The target was a calponin-homology (CH) domain of Fimbrin-3, an actin-bundling protein from Arabidopsis thaliana, and the binder was a 119-residue nanobody (VHH).

Target sequence: QSEKGSFVLHINRYLGDDPFLKQFLPLDPDSNDLYELVKDGVLLCKLINIAVPGTIDERAINTKRVLNPWERNENHTLCLNSAKAVGCSVVNIGTQDLAEGRPHLVLGLISQLIKIQL

Starting nanobody: QLQLVESGGGLVQPGGSLRLSCEASGFTFSASIMYWYRQAPGKQRELVAFIDPGGGTSYADSVKGRFTISRDNAKNTVYLQMNSLRPEDTAIYYCVTIGARDVIVGKYWGKGTPVTVSS

Predicted starting complex, target first:
């Protein structure tokens, strides 16, 4: 997948030094690791702050080693509210879709964020 | 400006009931998820319940069957009905939402309302 692969390379480039995410990066652009990593909501929240710095108060993002479903839901709520605030279309994306790592919805959101950044 | 103001806390005997209210303003309440958190003395804040815009609810295991979260979008108010209260429910209860203040999206907390369950 050249589109997924390019998004993974972008994530590796811009988030590779993030204090929390660096333990999981770089992602393999030929694997499904992207869809697993998005499930706790941290990656997408951080990507929003790359696209428009200062959008999400970093202290609100739950970054514990093990997140329960409630903490993951909070991260996904932060993500969807913030994505809407920066101009993304999220009307067909729920927190459960992100928690499940649904590929077409995840890639669609990431595509919009990269477009806003660049 | 986003504001959350809790009320309804107090002193109550074990087995008793209280109803907490949180009046909200400065954001689109009807489109927002509303949360109740609590913080007992010496403990970390913990999520108690939340209610989504469509009325779907979720509860911590420790309060299931005893607490009910509800909302009234016409009054911009979220409620927590607490029944069969126990001493371990003693805490400051906080109304929380995820929203924006001065364009920063984050988790925003009310002032809290104290609840004491004691003889």
């Amino acid at each position: 997948q050249s589109e997924k692969g390019s998004f993974v390379l972008h994530i590796n480039r811009y988030l590779g030094d993030d204090p929390f995410l660096k333990q999981f990066l770089p992602l393999d652009p030929d694997s499904n690791d992207l869809y697993e990593l998005v499930k706790d909501g941290v990656l997408l929240c951080k990507l929003i702050n790359i696209a428009v710095p200062g959008t999400i108060d970093e202290r609100a993002i739950n970054t514990k080693r093990v997140l329960n479903p409630w903490e993951r839901n909070e991260n996904h709520t932060l993500c969807l509210n913030s994505a809407k605030a920066v101009g993304c279309s999220v009307v067909n994306i729920g927190t459960q879709d992100l928690a499940e790592g649904r590929p077409h919805l995840v890639l669609g959101l990431i595509s919009q964020l990269i477009k806003i950044q660049l | 400006q986003l504001q959350l103001v809790e009320s309804g806390g107090g002193l109550v005997q074990p087995g008793g009931s209280l109803r907490l209210s949180c009046e909200a303003s400065g954001f689109t309440f009807s489109a927002s998820i509303m949360y109740w958190y609590r913080q007992a003395p010496g403990k970390q804040r913990e999520l108690v319940a939340f209610i989504d815009p469509g009325g779907g609810t979720s509860y911590a295991d420790s309060v299931k069957g005893r607490f009910t979260i509800s909302r009234d979008n016409a009054k911009n108010t979220v409620y927590l009905q607490m029944n069969s209260l126990r001493p371990e429910d003693t805490a400051i209860y906080y109304c929380v939402t995820i929203g924006a203040r001065d364009v920063i999206v984050g988790k925003y907390w009310g002032k809290g309302t104290p609840v004491t369950v004691s003889s």

The site on the target combined a helical surface (Ala60, Trp70, Asn73, Glu74, Thr77, Leu78, Asn81 and Ser82) with a loop running from Gly54 to Asp57. Residues are numbered sequentially along each chain, without an antibody numbering scheme.

In the starting model, the binder's Leu47, Phe50 and Ser58 lay against target Trp70. Target Glu74 met binder Tyr35 through packing, Tyr37 through a hydrogen bond and Lys107 through a salt bridge. In CDR3, Ile98 rested on the helical surface, while Ile104 and Val105 followed the target loop.

All structures and outcomes were computed rather than measured, with each substitution judged from the predicted interface. Each variant was compared with its parent, the best design up to that point.

## Variant 1: Y35F

The CDR1 substitution Y35F sharply lowered computed binding. Tyr35 had rested against target Glu74, and with phenylalanine the nanobody could no longer be placed reliably. Only the hydroxyl was removed, which suggested that a polar ring tip suited this acidic neighbour, although no hydrogen bond had been assigned to it.

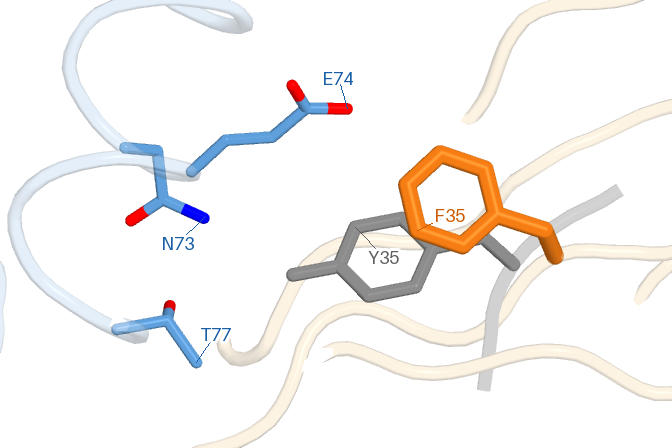
Y35F beside target Asn73, Glu74 and Thr77, with the old side chain in gray, the new one in orange and target residues in blue. Throughout, dashed lines are the polar contacts of just the one model drawn; the text counts only contacts that most of the models share.

## Variant 2: F50N/V105H

F50N/V105H was predicted to be severely damaging. Phe50 in CDR2 had contacted target Trp70, while Val105 touched target Ser82 and formed backbone hydrogen bonds with Thr55 and Asp57. The variant had no dependable binding geometry. Lost aromatic packing or the larger, more polar histidine could each have been responsible.

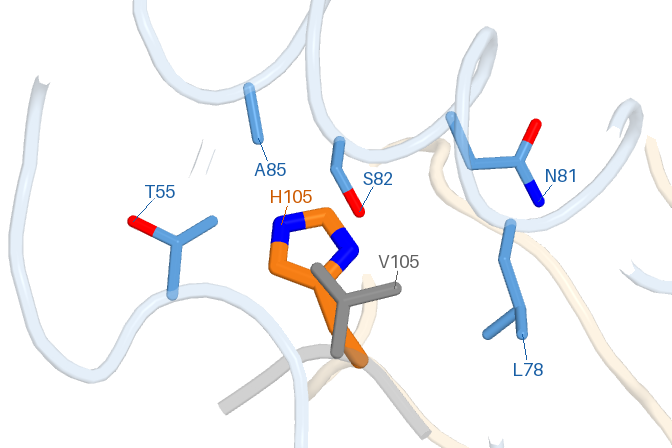
V105H overlaid on the parent's pose, near target Thr55, Leu78, Asn81 and Ser82.

## Variant 3: Y35R/I98N

With Y35R/I98N, the nanobody was far less likely to bind, by the model. Ile98 had lain across target Glu74, Thr77 and Leu78, its backbone hydrogen-bonded to Asn81, and asparagine offered less nonpolar surface for that patch. Arginine in place of Tyr35 might in principle have paired with target Glu74, but no reliable complex emerged.

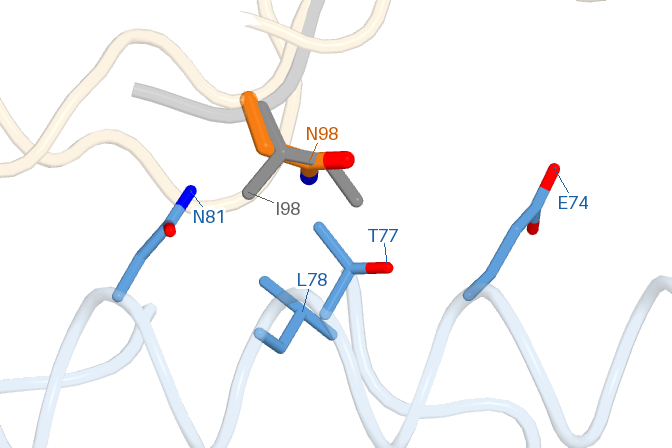
I98N superimposed on the parent's pose, with target Glu74, Thr77, Leu78 and Asn81.

## Variant 4: I104F

Computed binding fell steeply with I104F in CDR3. Ile104 had leaned against target Asp57, whereas the variant's placement was uncertain. Both side chains are hydrophobic, so the loss pointed to a requirement for size or shape beside the target loop.

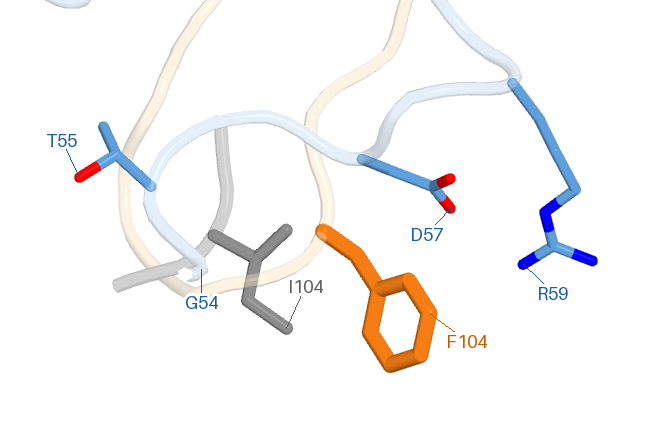
I104F beside target Gly54, Thr55, Asp57 and Arg59.

## Variant 5: I98T/V105Y

The pair I98T/V105Y was predicted to be highly damaging, and it left no trustworthy contacts to inspect. Threonine kept the branching of Ile98 but brought a hydroxyl to a position that had contacted target Leu78. Tyrosine added bulk where Val105 had met target Ser82. Their effects could not be separated.

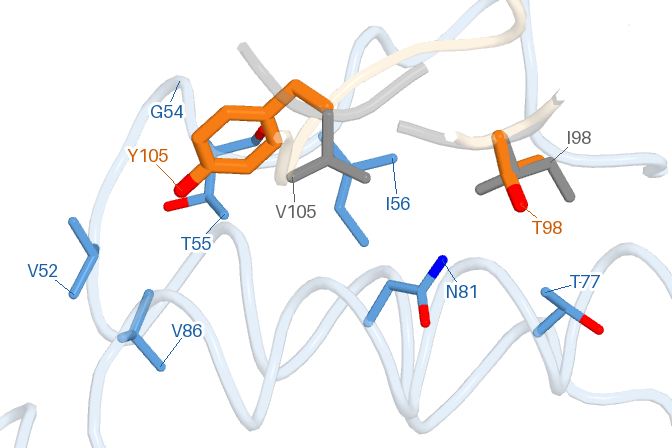
I98T/V105Y laid onto the parent's pose, near target Thr55, Ile56, Thr77 and Asn81.

## Variant 6: I98Y/I104L

Computed binding went down with I98Y/I104L. The two isoleucines had contacted the target's helical surface and Asp57, respectively, and without them the model found no convincing arrangement. The large ring may have fitted poorly, or leucine's different branching may have altered CDR3.

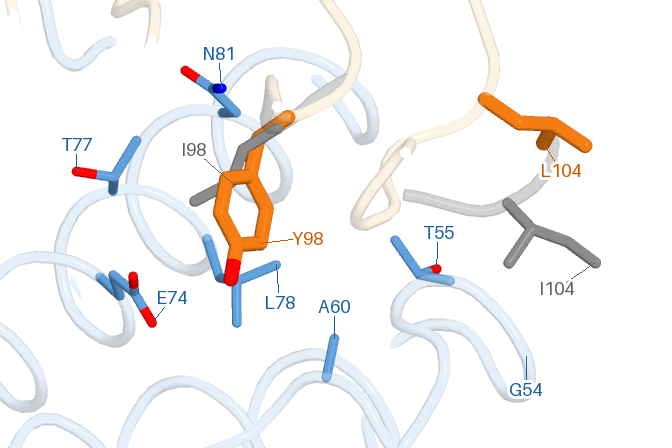
I98Y/I104L overlaid on the parent's pose, near target Thr55, Ala60, Glu74, Thr77 and Leu78.

## Variant 7: S58T

S58T in CDR2 was predicted to be advantageous, and this variant became the parent. Serine and threonine both lay against target Trp70, so no new partner explained the gain. Threonine's extra methyl group plausibly made a closer fit with the indole ring.

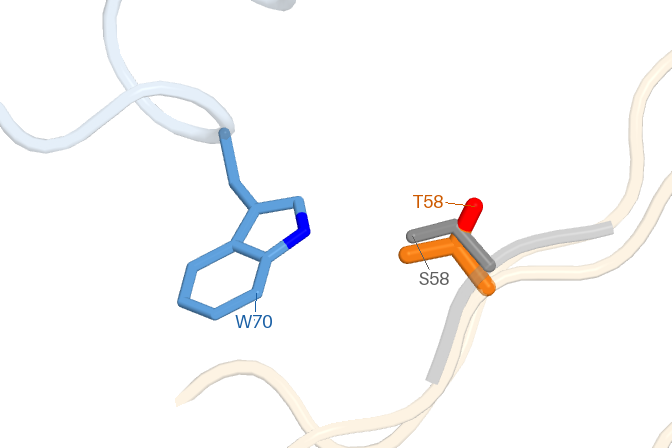
S58T beside target Trp70.

## Variant 8: I98R/I104L

By the model, I98R/I104L made binding much less likely. The parent's contacts from Ile98 to target Glu74, Thr77 and Leu78, and from Ile104 to target Asp57, gave way to an ill-defined complex. A long, charged arginine may have suited the first patch poorly despite the nearby glutamate, though leucine could also have contributed.

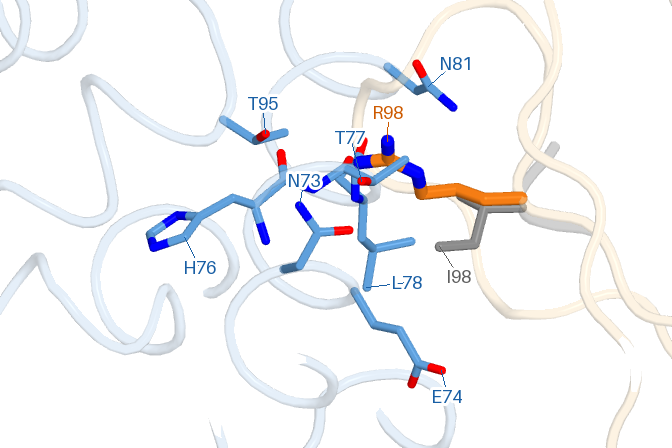
I98R superimposed on the parent's pose, near target Asn73, Glu74, Thr77, Leu78 and Asn81.

## Variant 9: I33N/V103G

I33N/V103G raised computed binding greatly, and both substitutions joined S58T in the new parent. In CDR1, Ile33 had simply rested against target Thr77, whereas Asn33 hydrogen-bonded to both Asn73 and Thr77. Binder position 103 only grazed target Thr55 before and after. Elsewhere, binder Lys107 added packing to its salt bridge with target Glu74.

Matching an amide to two polar neighbours offered a reasonable explanation. Glycine might also have let CDR3 settle differently, however, so neither substitution could take the credit alone.

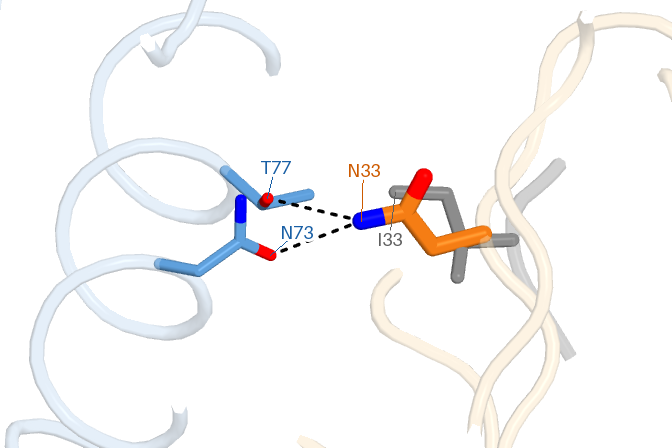
I33N beside target Asn73 and Thr77.

## Variant 10: I98V

I98V caused a large drop in computed binding. Ile98 had spanned target Glu74, Thr77 and Leu78, and with valine the model could not settle on a complex. Valine is also branched and hydrophobic but has one carbon fewer, which implied that the patch needed isoleucine's full reach.

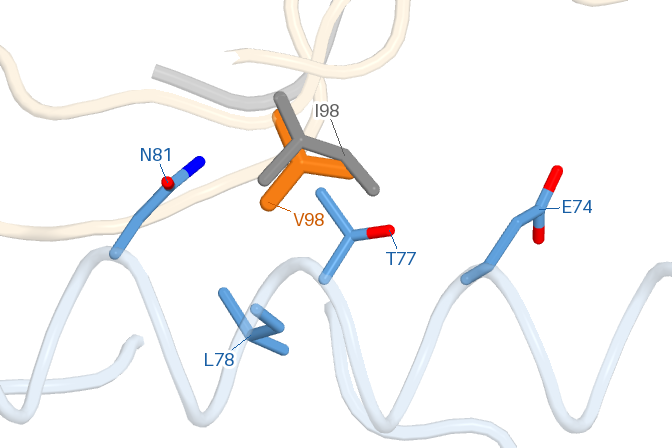
I98V with target Glu74, Thr77, Leu78 and Asn81.

## Variant 11: Y59I/V105G

The Y59I/V105G variant was less likely to bind, by the model. In CDR2, the faint contact of Tyr59 with target Trp70 did not persist with isoleucine. Gly105 kept the backbone hydrogen bonds to target Thr55 and Asp57 but lost valine's contact with Ser82, and binder Lys107 lost its packing against target Glu74. Thinner packing probably accounted for the decline, though neither substitution was tested alone.

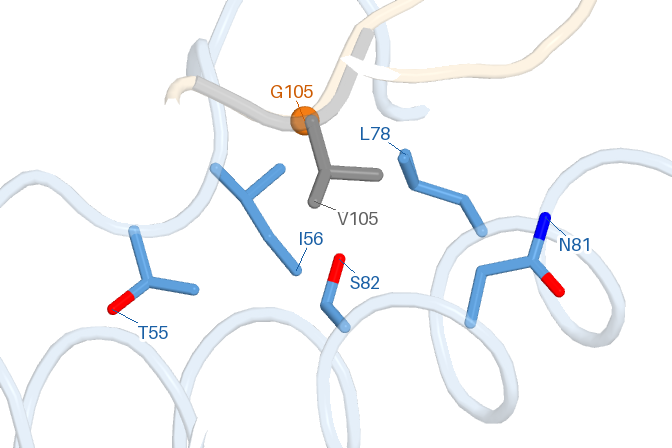
V105G near target Thr55, Ile56, Leu78, Asn81 and Ser82.

## Variant 12: I104N

I104N was predicted to be very damaging. Ile104 had contacted target Asp57, and although asparagine can hydrogen-bond to a carboxylate, no credible docking resulted. Together with I104F, this suggested a preference for a branched aliphatic side chain, even beside a charged residue.

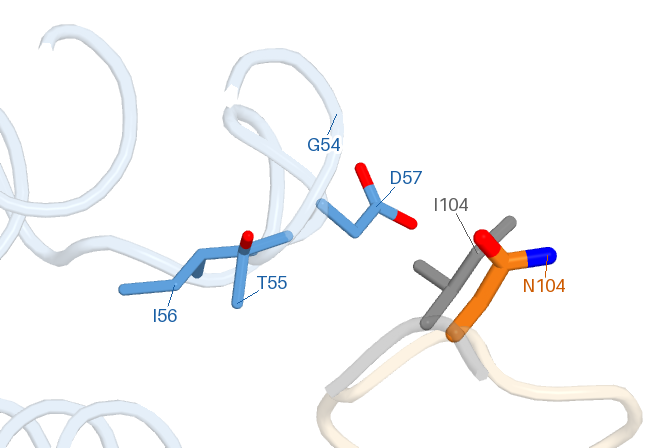
I104N laid onto the parent's pose, with target Gly54, Thr55, Ile56 and Asp57.

## Variant 13: I98N

Introduced alone, I98N drove computed binding far down. The packing of Ile98 against target Glu74, Thr77 and Leu78 had no reliable counterpart in the variant. Asparagine was thus damaging without the Y35R that had accompanied it earlier, consistent with a need for ample nonpolar surface here.

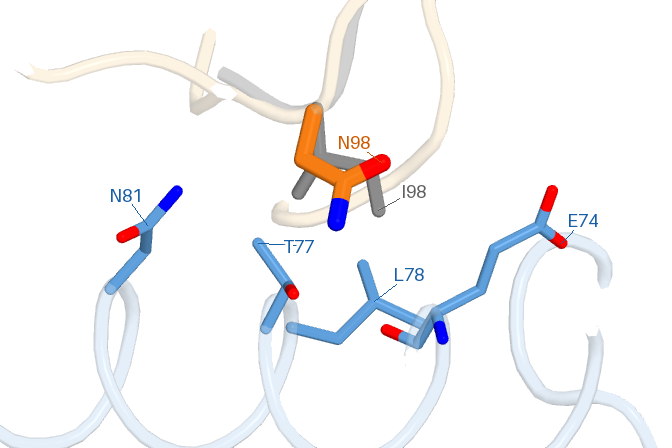
I98N overlaid on the parent's pose, beside target Glu74, Thr77, Leu78 and Asn81.

## Variant 14: G106D

G106D in CDR3 left the nanobody far less likely to bind, by the model. Gly106 had only brushed target Asp57, Ala60 and Leu78. The new aspartate pressed against target Asp57, bringing two negative charges together, and binder Lys107 lost its packing with target Glu74. Repulsion was the likely cause, perhaps compounded by the loss of glycine's small size and flexibility.

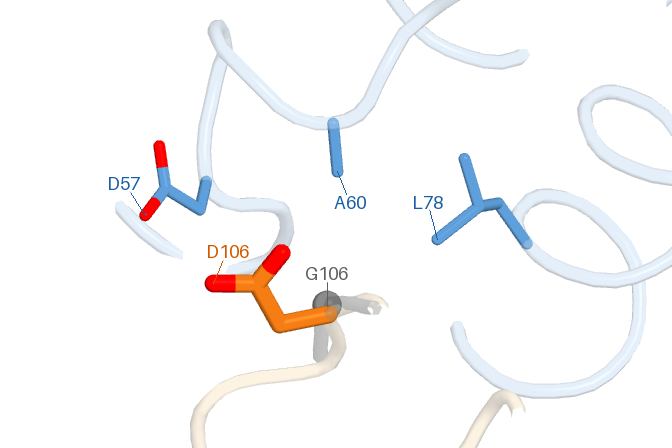
G106D beside target Asp57, Ala60 and Leu78.

## Variant 15: N33D/V105F

N33D/V105F was predicted to be tolerated, with computed binding about unchanged, and the parent was retained. Asp33 lost asparagine's hydrogen bonds to target Asn73 and Thr77, keeping only a slight contact with the latter. Phe105 preserved the backbone bonds to the target loop and extended its packing from target Ser82 to Ile56, Asn81 and Ala85. The backbone bond from binder Ile98 to target Asn81 disappeared. Broader packing may have offset the lost hydrogen bonds, or both effects may have been small.

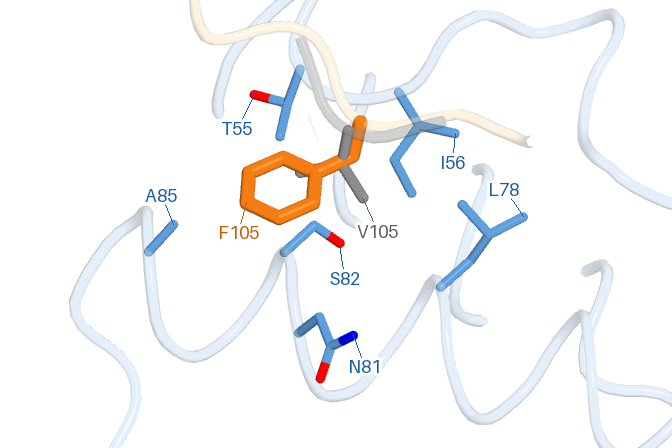
V105F among target Thr55, Ile56, Leu78, Asn81, Ser82 and Ala85.

## Variant 16: Y35F

Y35F, now made in the parent carrying I33N/S58T/V103G, again reduced computed binding drastically. Tyr35 had still adjoined target Glu74, and removing its hydroxyl left the complex uncertain. Gains elsewhere apparently did not compensate, although the packing contact alone did not explain so large an effect.

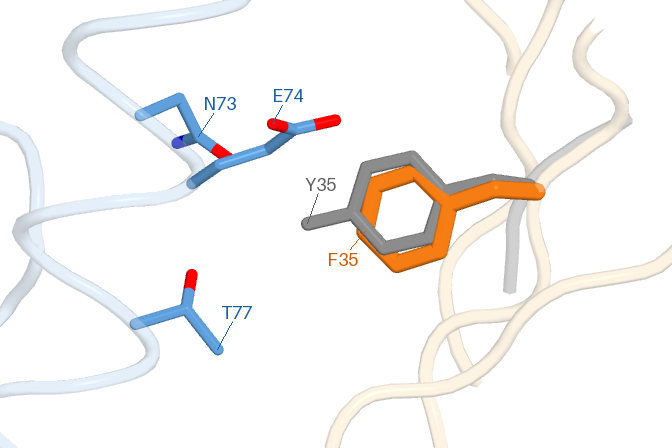
Y35F with target Asn73, Glu74 and Thr77.

## The resulting design

The best design was variant 9, which carried I33N/S58T/V103G. Its computed binding was far above that of the starting nanobody, and its interface was predicted with moderate confidence.

Final nanobody: QLQLVESGGGLVQPGGSLRLSCEASGFTFSASNMYWYRQAPGKQRELVAFIDPGGGTTYADSVKGRFTISRDNAKNTVYLQMNSLRPEDTAIYYCVTIGARDGIVGKYWGKGTPVTVSS

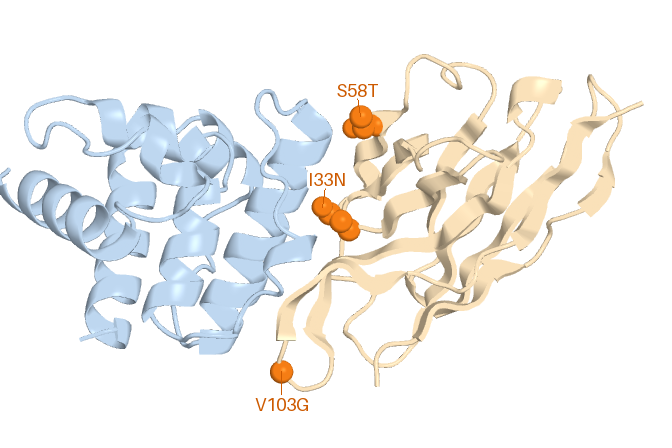
The whole final complex, with the target in pale blue, the binder in pale orange and side chains that differ from the start as orange spheres.

On the helical surface, the predictions favored isoleucine at binder position 98 and tyrosine, with its hydroxyl, at 35. Binder Tyr37 and Lys107 supplied a hydrogen bond and a salt bridge to target Glu74, though neither was varied. Target Trp70 was surrounded by the binder's Leu47, Phe50, Thr58 and Ala60, with threonine preferred to serine at 58. A hydrogen-bonding Asn33 and a small Gly103 in the binder were favored as a pair.

Along the target loop, the predictions favored isoleucine at binder position 104, glycine at 106, and a hydrophobic residue at 105 whose backbone paired with target Thr55 and Asp57. Valine served there, and phenylalanine was tolerated alongside N33D. The binder changes to avoid, by the model, were a shorter or polar side chain at 98, phenylalanine or asparagine at 104, loss of the hydroxyl at 35, and a negative charge at 106 beside target Asp57.